# Tuning a minibinder against a Streptomyces AraC/XylS-type protein

The target is an HTH araC/xylS-type domain-containing protein from Streptomyces, possibly just one domain of it: MLTLLATAVTRAVPGPTPSAVGGPTTGDRALVAAAREAITAEHPASTTLVSLAELLGASPFRLSRAFPRELGVSVTHYRHRVRIGRALDRLEAGETSLSTLAADLGYADQAHLTCTLRQHLGHTPTALRRLLTRRTHGGSVER

The starting design is a 68-residue minibinder: SAEIERAFYEGLRLHQQAKEATSPDDRQAALDRLAEVISALANSGTEDGAFGAQRFRDMAFVEFGVPL

Predicted starting complex, target first:
């Protein structure tokens, strides 16, 4: 959170002259970096495109265009990936209630979470939890 | 343009309405209206309109699994 403010203001080289042509488009890279950081940190305003754009002082349309240009994926897909990553972290940490997990991460319900993970990762949450939390190296073995 | 941006804001409103809908009928109604916004953006004859239309198609597919 504080990093967004510090990055946007204090890390700039002495600013472009205010009277220079160019206007806001010269800041698209900084805008996208701040948006990415807000999404990754799960800033409360990052939950919608509108509120994220307002946080950053940009229009939703500009943010929606600049983000994929700079990062190769849409804001929507990036936010979705972060949400999936959080689900994986909680499964690895031992979360056993899929309905609680879905509610906490903003999925409509457990079925929505399951469908999303299957669609994007090819596994159910239960299968992913097993893959992520292996209990022992009881591997067997071998031969 | 301001016209394209207003349509983009309307699309965002309808997308959110579909996401918050508690019944399949309400969700479908919001998605039908969103499809109209997508069509208007696509038919605007502008690069910004075509971009906006594609963004909403992508958003609908990611969030609802539906091709608009």
């Amino acid at each position: 959170m504080l990093t967004l403010l510090a990055t946007a203001v204090t890390r700039a080289v002495p600013g472009p002259t205010p009277s220079a042509v160019g206007g806001p488009t010269t800041g698209d890279r900084a805008l996208v970096a701040a948006a990415r950081e807000a999404i990754t940190a799960e800033h409360p305003a990052s939950t919608t495109l509108v509120s994220l754009a307002e946080l950053l002082g940009a229009s939703p349309f500009r943010l929606s265009r600049a983000f994929p240009r700079e990062l190769g994926v849409s804001v929507t897909h990036y936010r979705h990936r972060v949400r999936i990553g959080r689900a994986l972290d909680r499964l690895e940490a031992g979360e056993t209630s899929l309905s609680t997990l879905a509610a906490d991460l903003g999925y409509a319900d457990q079925a929505h979470l399951t469908c999303t993970l299957r669609q994007h990762l090819g596994h159910t949450p239960t299968a992913l939890r097993r893959l992520l939390t292996r209990r022992t190296h009881g591997g067997s073995v071998e031969r | 343009s301001a016209e394209i941006e207003r349509a983009f804001y309307e699309g965002l409103r309808l997308h959110q309405q579909a996401k918050e809908a508690t019944s399949p009928d309400d969700r479908q109604a919001a998605l039908d209206r969103l499809a109209e916004v997508i069509s208007a953006l696509a038919n605007s004859g502008t690069e910004d309109g075509a971009f906006g239309a594609q963004r909403f198609r992508d958003m609908a597919f990611v969030e609802f699994g539906v091709p608009l």

The site is largely helical. The binder's first helix lies against a hydrophobic patch formed by the target's Leu49, Val50, Pro60 and Phe61. Its third helix runs across more polar ground, from the target's Arg65 to Thr76, His77 and His80.

All structures and binding effects here come from computation, and none is a laboratory measurement. Each mutant is made from the reference, the best design so far, and compared with it.

## Glu63Ala

What happens when the binder's Glu63 becomes alanine?

Result: The mutant underperforms in silico. Glu63, on the third helix, only grazes the target's His112, yet with alanine the complex can no longer be modelled confidently. So faint a contact does not explain the loss.

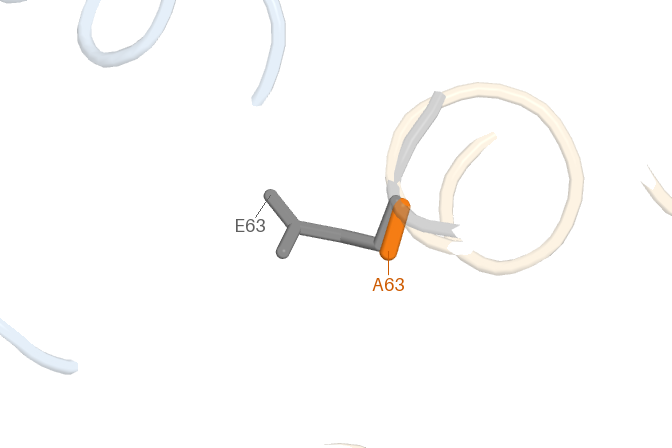
Glu63Ala overlaid on the reference pose, with the old side chain gray and the new one orange; target residues, blue in these close-ups, are too distant to appear here. Only one of the repeated predictions is pictured each time, with dashes for its possible hydrogen bonds; the description keeps to bonds found in a majority of the models.

## Pro67His

How does histidine fare in place of the binder's Pro67?

Result: Predicted affinity falls. This loop proline has no lasting contact with the target, and the mutant has no reliable pose. Proline may help by stiffening the loop, but the contacts offer no explanation.

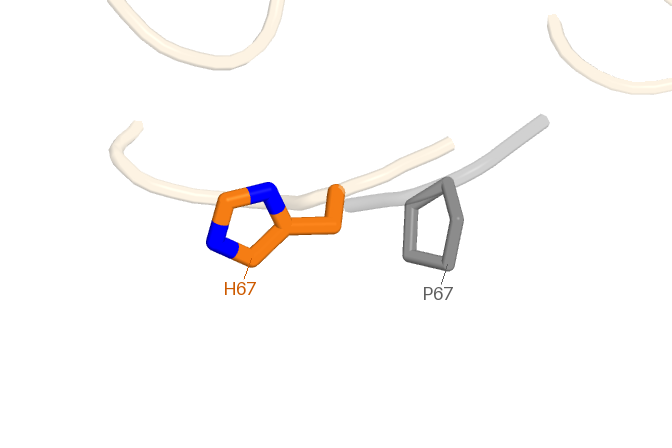
Pro67His, with no target residue near enough to draw.

## Val62Ala

What does shortening the binder's Val62 to alanine do?

Result: The predicted effect is negative. From the third helix, valine rests against the target's Thr76 and His80. Alanine probably covers too little of that surface, though the mutant's placement is too uncertain to tell.

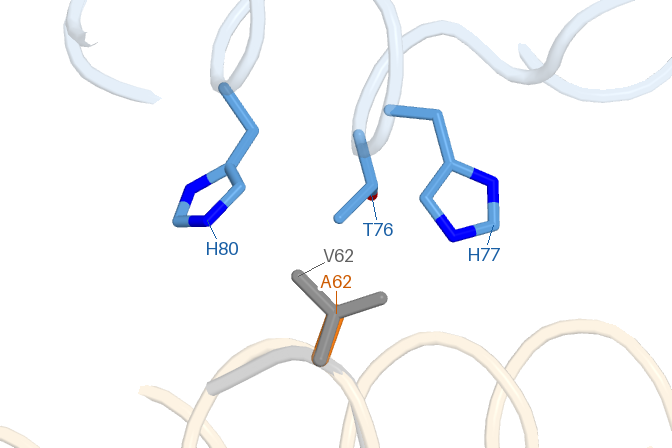
Val62Ala overlaid on the reference pose, beside the target's Thr76, His77 and His80.

## Phe8Met

Can methionine stand in for the binder's Phe8?

Result: Phe8Met underperforms in silico. The ring projects from the first helix onto the target's Leu49, Pro60, Phe61 and Ser64. Methionine is also hydrophobic, but may lack the flat, rigid face this patch suits. No dependable pose emerges.

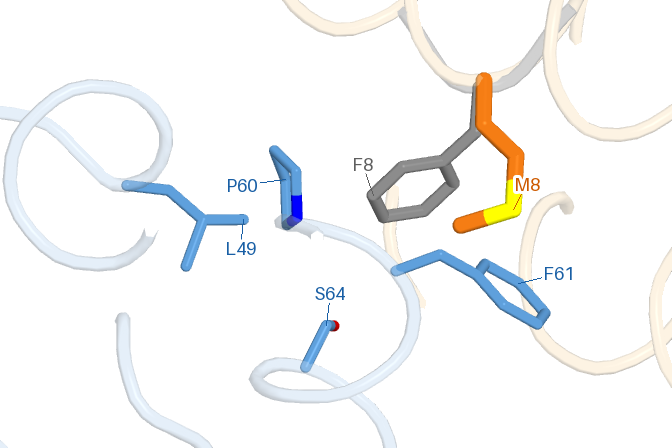
Phe8Met overlaid on the reference pose, with the target's Leu49, Pro60, Phe61 and Ser64.

## Phe51Asp

What follows from changing the binder's Phe51 to aspartate?

Result: Predicted affinity drops. Phe51, on the third helix, lies against the target's Phe61, Ser64 and Arg65, and without it the pose becomes uncertain. This arrangement may rely on the ring's packing, or it may simply be fragile, since every mutation so far has unsettled it.

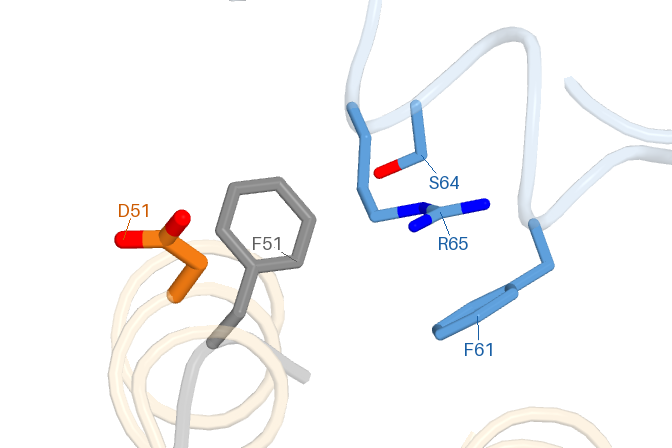
Phe51Asp near the target's Phe61, Ser64 and Arg65.

## Arg55Glu

What does reversing the charge of the binder's Arg55 do?

Result: Arg55Glu outperforms the reference in silico by a wide margin. The arginine, on the third helix, merely brushes the target's Ser64 and Ser74. Glutamate settles against the target's Leu49 and Val75, hydrogen bonding to the backbone of Val75 and Thr76 and to the Thr76 side chain. Backbone NH groups and a hydroxyl are natural partners for a carboxylate, which probably explains why it fits.

The binder also shifts. Its Glu47 and Asp48 form salt bridges with the target's Arg69, and its Tyr9 reaches the target's Phe61. In exchange, the binder's Phe8, Asp48 and Phe51 leave the target's Leu49, Phe61 and Ser64, respectively. This mutant becomes the reference.

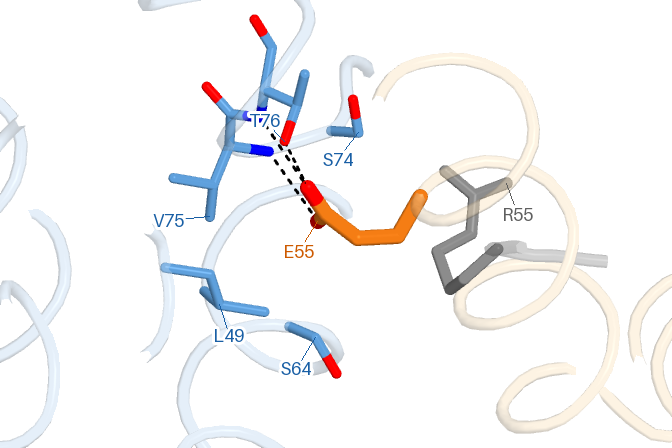
Arg55Glu among the target's Leu49, Ser64, Ser74, Val75 and Thr76.

## Phe51Asp with Glu55 in place

How does aspartate at binder position 51 fare in this reference?

Result: Predicted affinity is essentially unchanged. In the shifted pose, Phe51 lies on the target's Arg65, Pro68 and Arg69. Aspartate keeps the Pro68 contact and forms a salt bridge with Arg69, perhaps offsetting the lost packing. A mutation that hurt the starting design is now tolerated, but brings no advantage and is not kept.

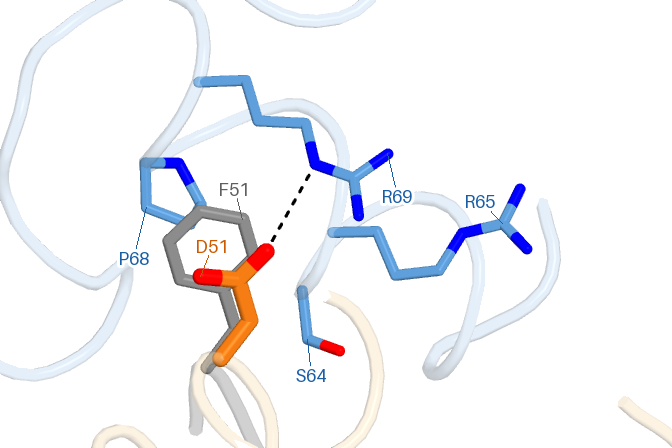
Phe51Asp with the target's Ser64, Arg65, Pro68 and Arg69.

## Phe8Trp

What does the larger tryptophan do in place of the binder's Phe8?

Result: The predicted effect is neutral. Tryptophan retains the ring's contacts with the target's Pro60, Phe61 and Ser64, reaches Leu49 and hydrogen bonds to Ser64. However, the binder's Tyr9 and Leu12 lose the target's Pro60, and its Glu55 trades the Val75 backbone bond for one to Ser64. Gains and losses appear to cancel, and Phe8 stays.

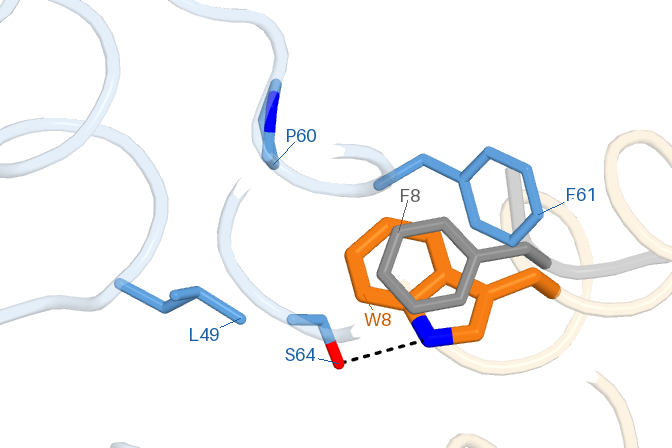
Phe8Trp against the target's Leu49, Pro60, Phe61 and Ser64.

## Asp58Leu

What if the binder's Asp58 becomes leucine?

Result: Predicted affinity falls sharply. Asp58, a turn along the helix from Glu55, hydrogen bonds to the target's Ser74 and touches Thr76. Leucine contacts Thr76 and His77, but its side chain cannot hydrogen bond. The binder's Met59 and Val62 also lose the target's Leu49 and Thr76, respectively. This polar spot seems to need a polar partner, so Asp58 remains.

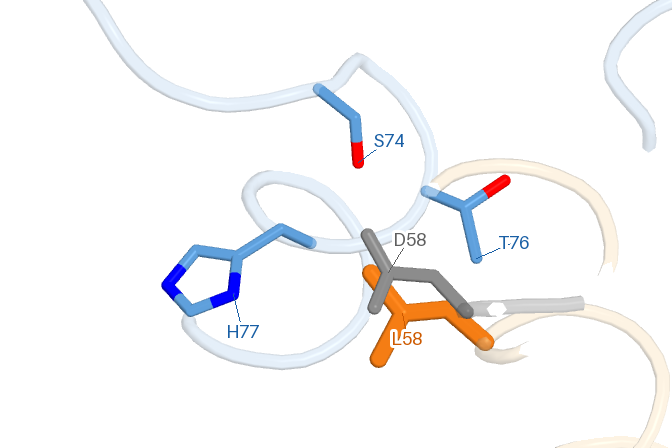
Asp58Leu beside the target's Ser74, Thr76 and His77.

## Phe51Ile

How does a branched isoleucine compare with the binder's Phe51?

Result: The two are level in silico. Isoleucine meets the target's Pro68 and Arg69 but not Arg65, while the binder's Glu55 exchanges its bond to the target's Val75 backbone for one to Ser64. An aromatic ring appears unnecessary here, and the reference stands.

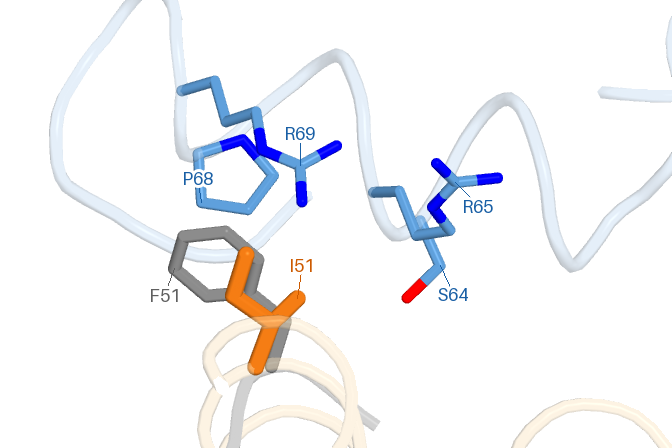
Phe51Ile near the target's Ser64, Arg65, Pro68 and Arg69.

## Phe51Ala

What happens when the binder's Phe51 is cut back to alanine?

Result: Predicted affinity holds steady. Alanine only skims the target's Ser64 and Pro68, giving up the ring's packing against Arg65 and Arg69. That packing apparently contributes little in this pose, a reminder that a contact need not be an important one. The mutation is not adopted.

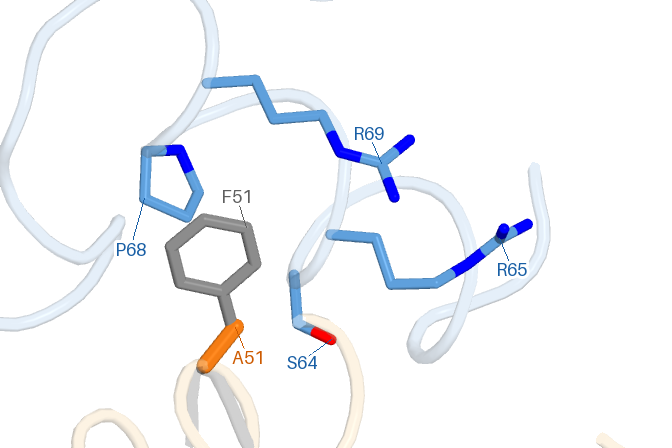
Phe51Ala with the target's Ser64, Arg65, Pro68 and Arg69.

## Phe51Lys

What does a positively charged lysine do at binder position 51?

Result: There is no clear predicted effect. Lysine lies along the target's Arg65, Pro68 and Arg69, as phenylalanine does. The binder's Glu47 and Asp48 lose their salt bridges to Arg69, which suggests that those bridges are dispensable too. The reference keeps Phe51.

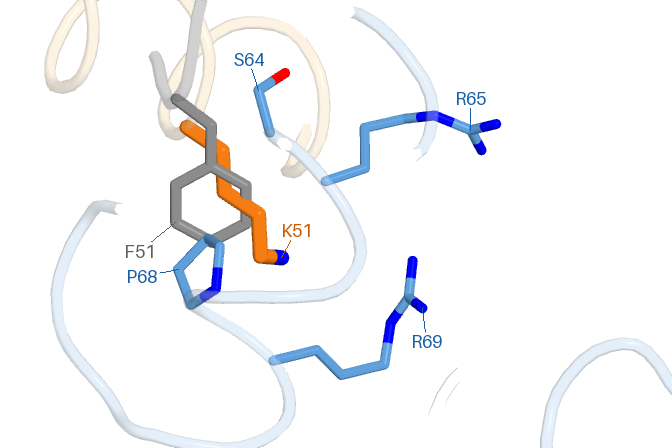
Phe51Lys alongside the target's Ser64, Arg65, Pro68 and Arg69.

## Phe8Tyr

What comes of adding a hydroxyl to the binder's Phe8, making it tyrosine?

Result: The mutant matches the reference in silico. Tyrosine preserves the packing on the target's Pro60, Phe61 and Ser64, and hydrogen bonds to Ser64 and the Pro60 backbone. The binder's Glu55 again swaps the target's Val75 backbone for Ser64. As with tryptophan, the aromatic face seems to matter more than added hydrogen bonds, and Phe8 is retained.

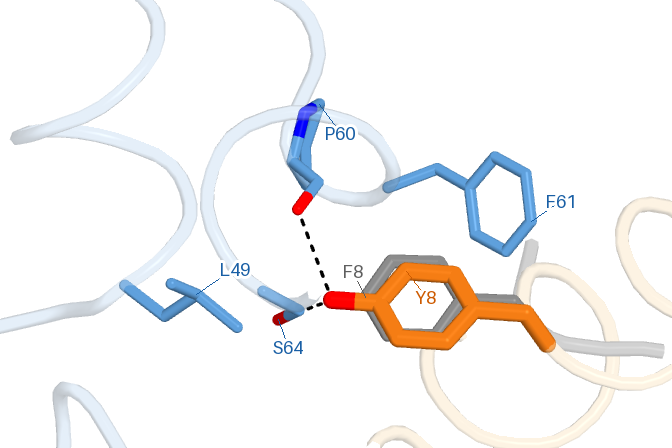
Phe8Tyr against the target's Leu49, Pro60, Phe61 and Ser64.

## Tyr9Asp

How does the design respond when the binder's Tyr9 becomes aspartate?

Result: Predicted affinity stays about the same. Tyr9, on the first helix, covers the target's Pro60 and Phe61, whereas aspartate makes no persistent contact. The binder's Phe8 picks up the target's Leu49 and its Asp48 picks up Phe61, which may compensate. The reference is unchanged.

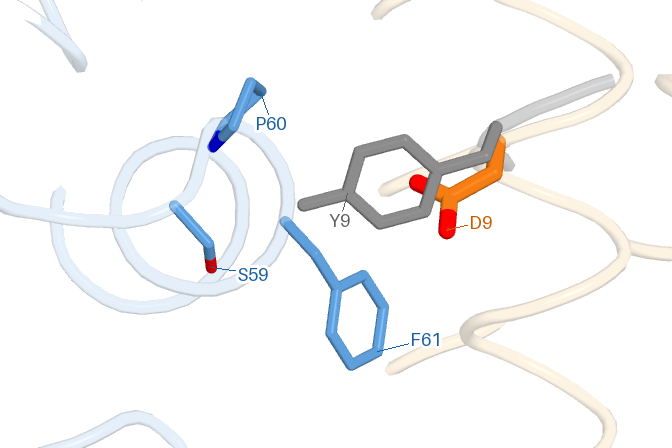
Tyr9Asp near the target's Ser59, Pro60 and Phe61.

## Gly65Leu

What does leucine do in place of the binder's Gly65?

Result: The predicted effect is positive. This glycine, in the loop after the third helix, makes only glancing contact with the target's His112. Leucine nestles against His112 and Cys115, with no contacts changing elsewhere. The gain probably comes from burying surface that glycine, lacking a side chain, leaves open. The mutant becomes the reference, carrying Glu55 and Leu65.

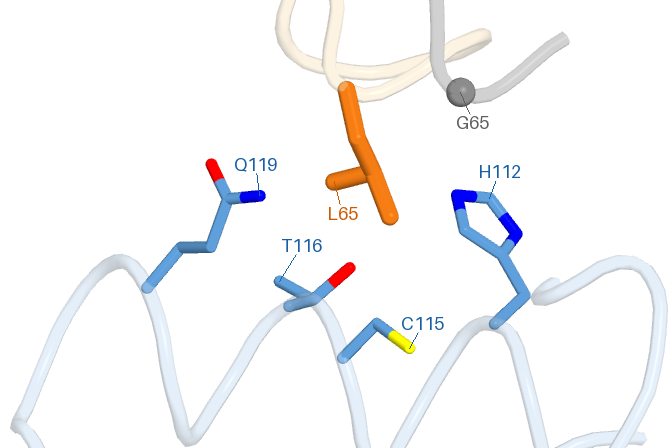
Gly65Leu with the target's His112, Cys115, Thr116 and Gln119.

## Phe8Ala

What happens with alanine in place of the binder's Phe8?

Result: The mutant underperforms in silico. Of the ring's partners on the target, alanine keeps Phe61 but loses Pro60 and Ser64, and the binder's Tyr9 also slips off Pro60. Together with the methionine, tryptophan and tyrosine mutants, this points to a preference for an aromatic ring. Phe8 stays.

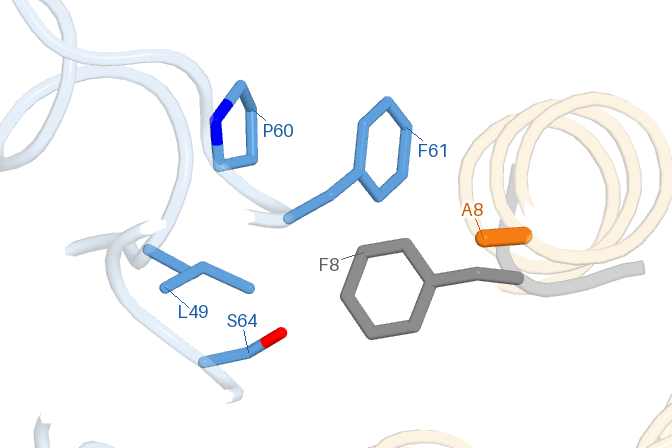
Phe8Ala beside the target's Leu49, Pro60, Phe61 and Ser64.

## The resulting design

The best design combines Arg55Glu and Gly65Leu. It far outperforms the starting design in silico, and its interface is modelled with confidence.

Its sequence is: SAEIERAFYEGLRLHQQAKEATSPDDRQAALDRLAEVISALANSGTEDGAFGAQEFRDMAFVEFLVPL

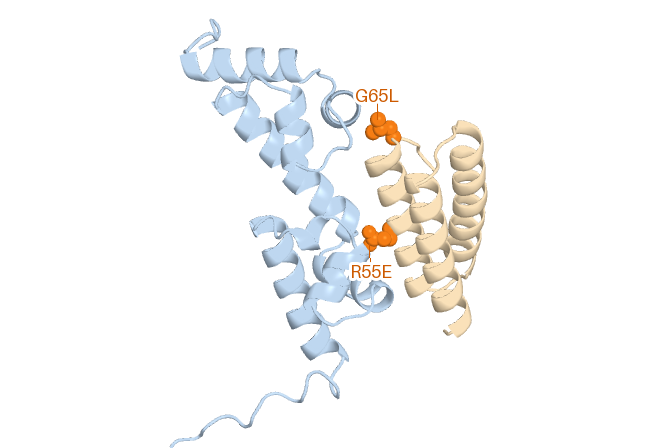
The whole final complex, with the target pale blue, the binder pale orange and the side chains that differ from the start shown as orange spheres.

## What this target wants from a binder

Above all, the predictions favor acidic side chains facing the target's Ser74, Val75 and Thr76. Glutamate at binder position 55 engages the backbone there, and aspartate at 58 bonds to Ser74. Arginine at 55 and leucine at 58 are the choices to avoid.

On either side, they favor nonpolar packing. Binder position 8 does best with an aromatic ring on the target's Pro60 and Phe61: phenylalanine, tyrosine and tryptophan all serve, while alanine falls short, as does methionine in the starting design. At the other end, leucine at binder position 65 usefully covers the target's His112 and Cys115.

The binder's Val62, Glu63 and Pro67 are prudent to keep, though they were tested only in the apparently fragile starting design. With Glu55 in place, the predictions leave more freedom elsewhere: binder position 9 tolerates aspartate, and position 51 accepts small, hydrophobic, acidic and basic side chains alike.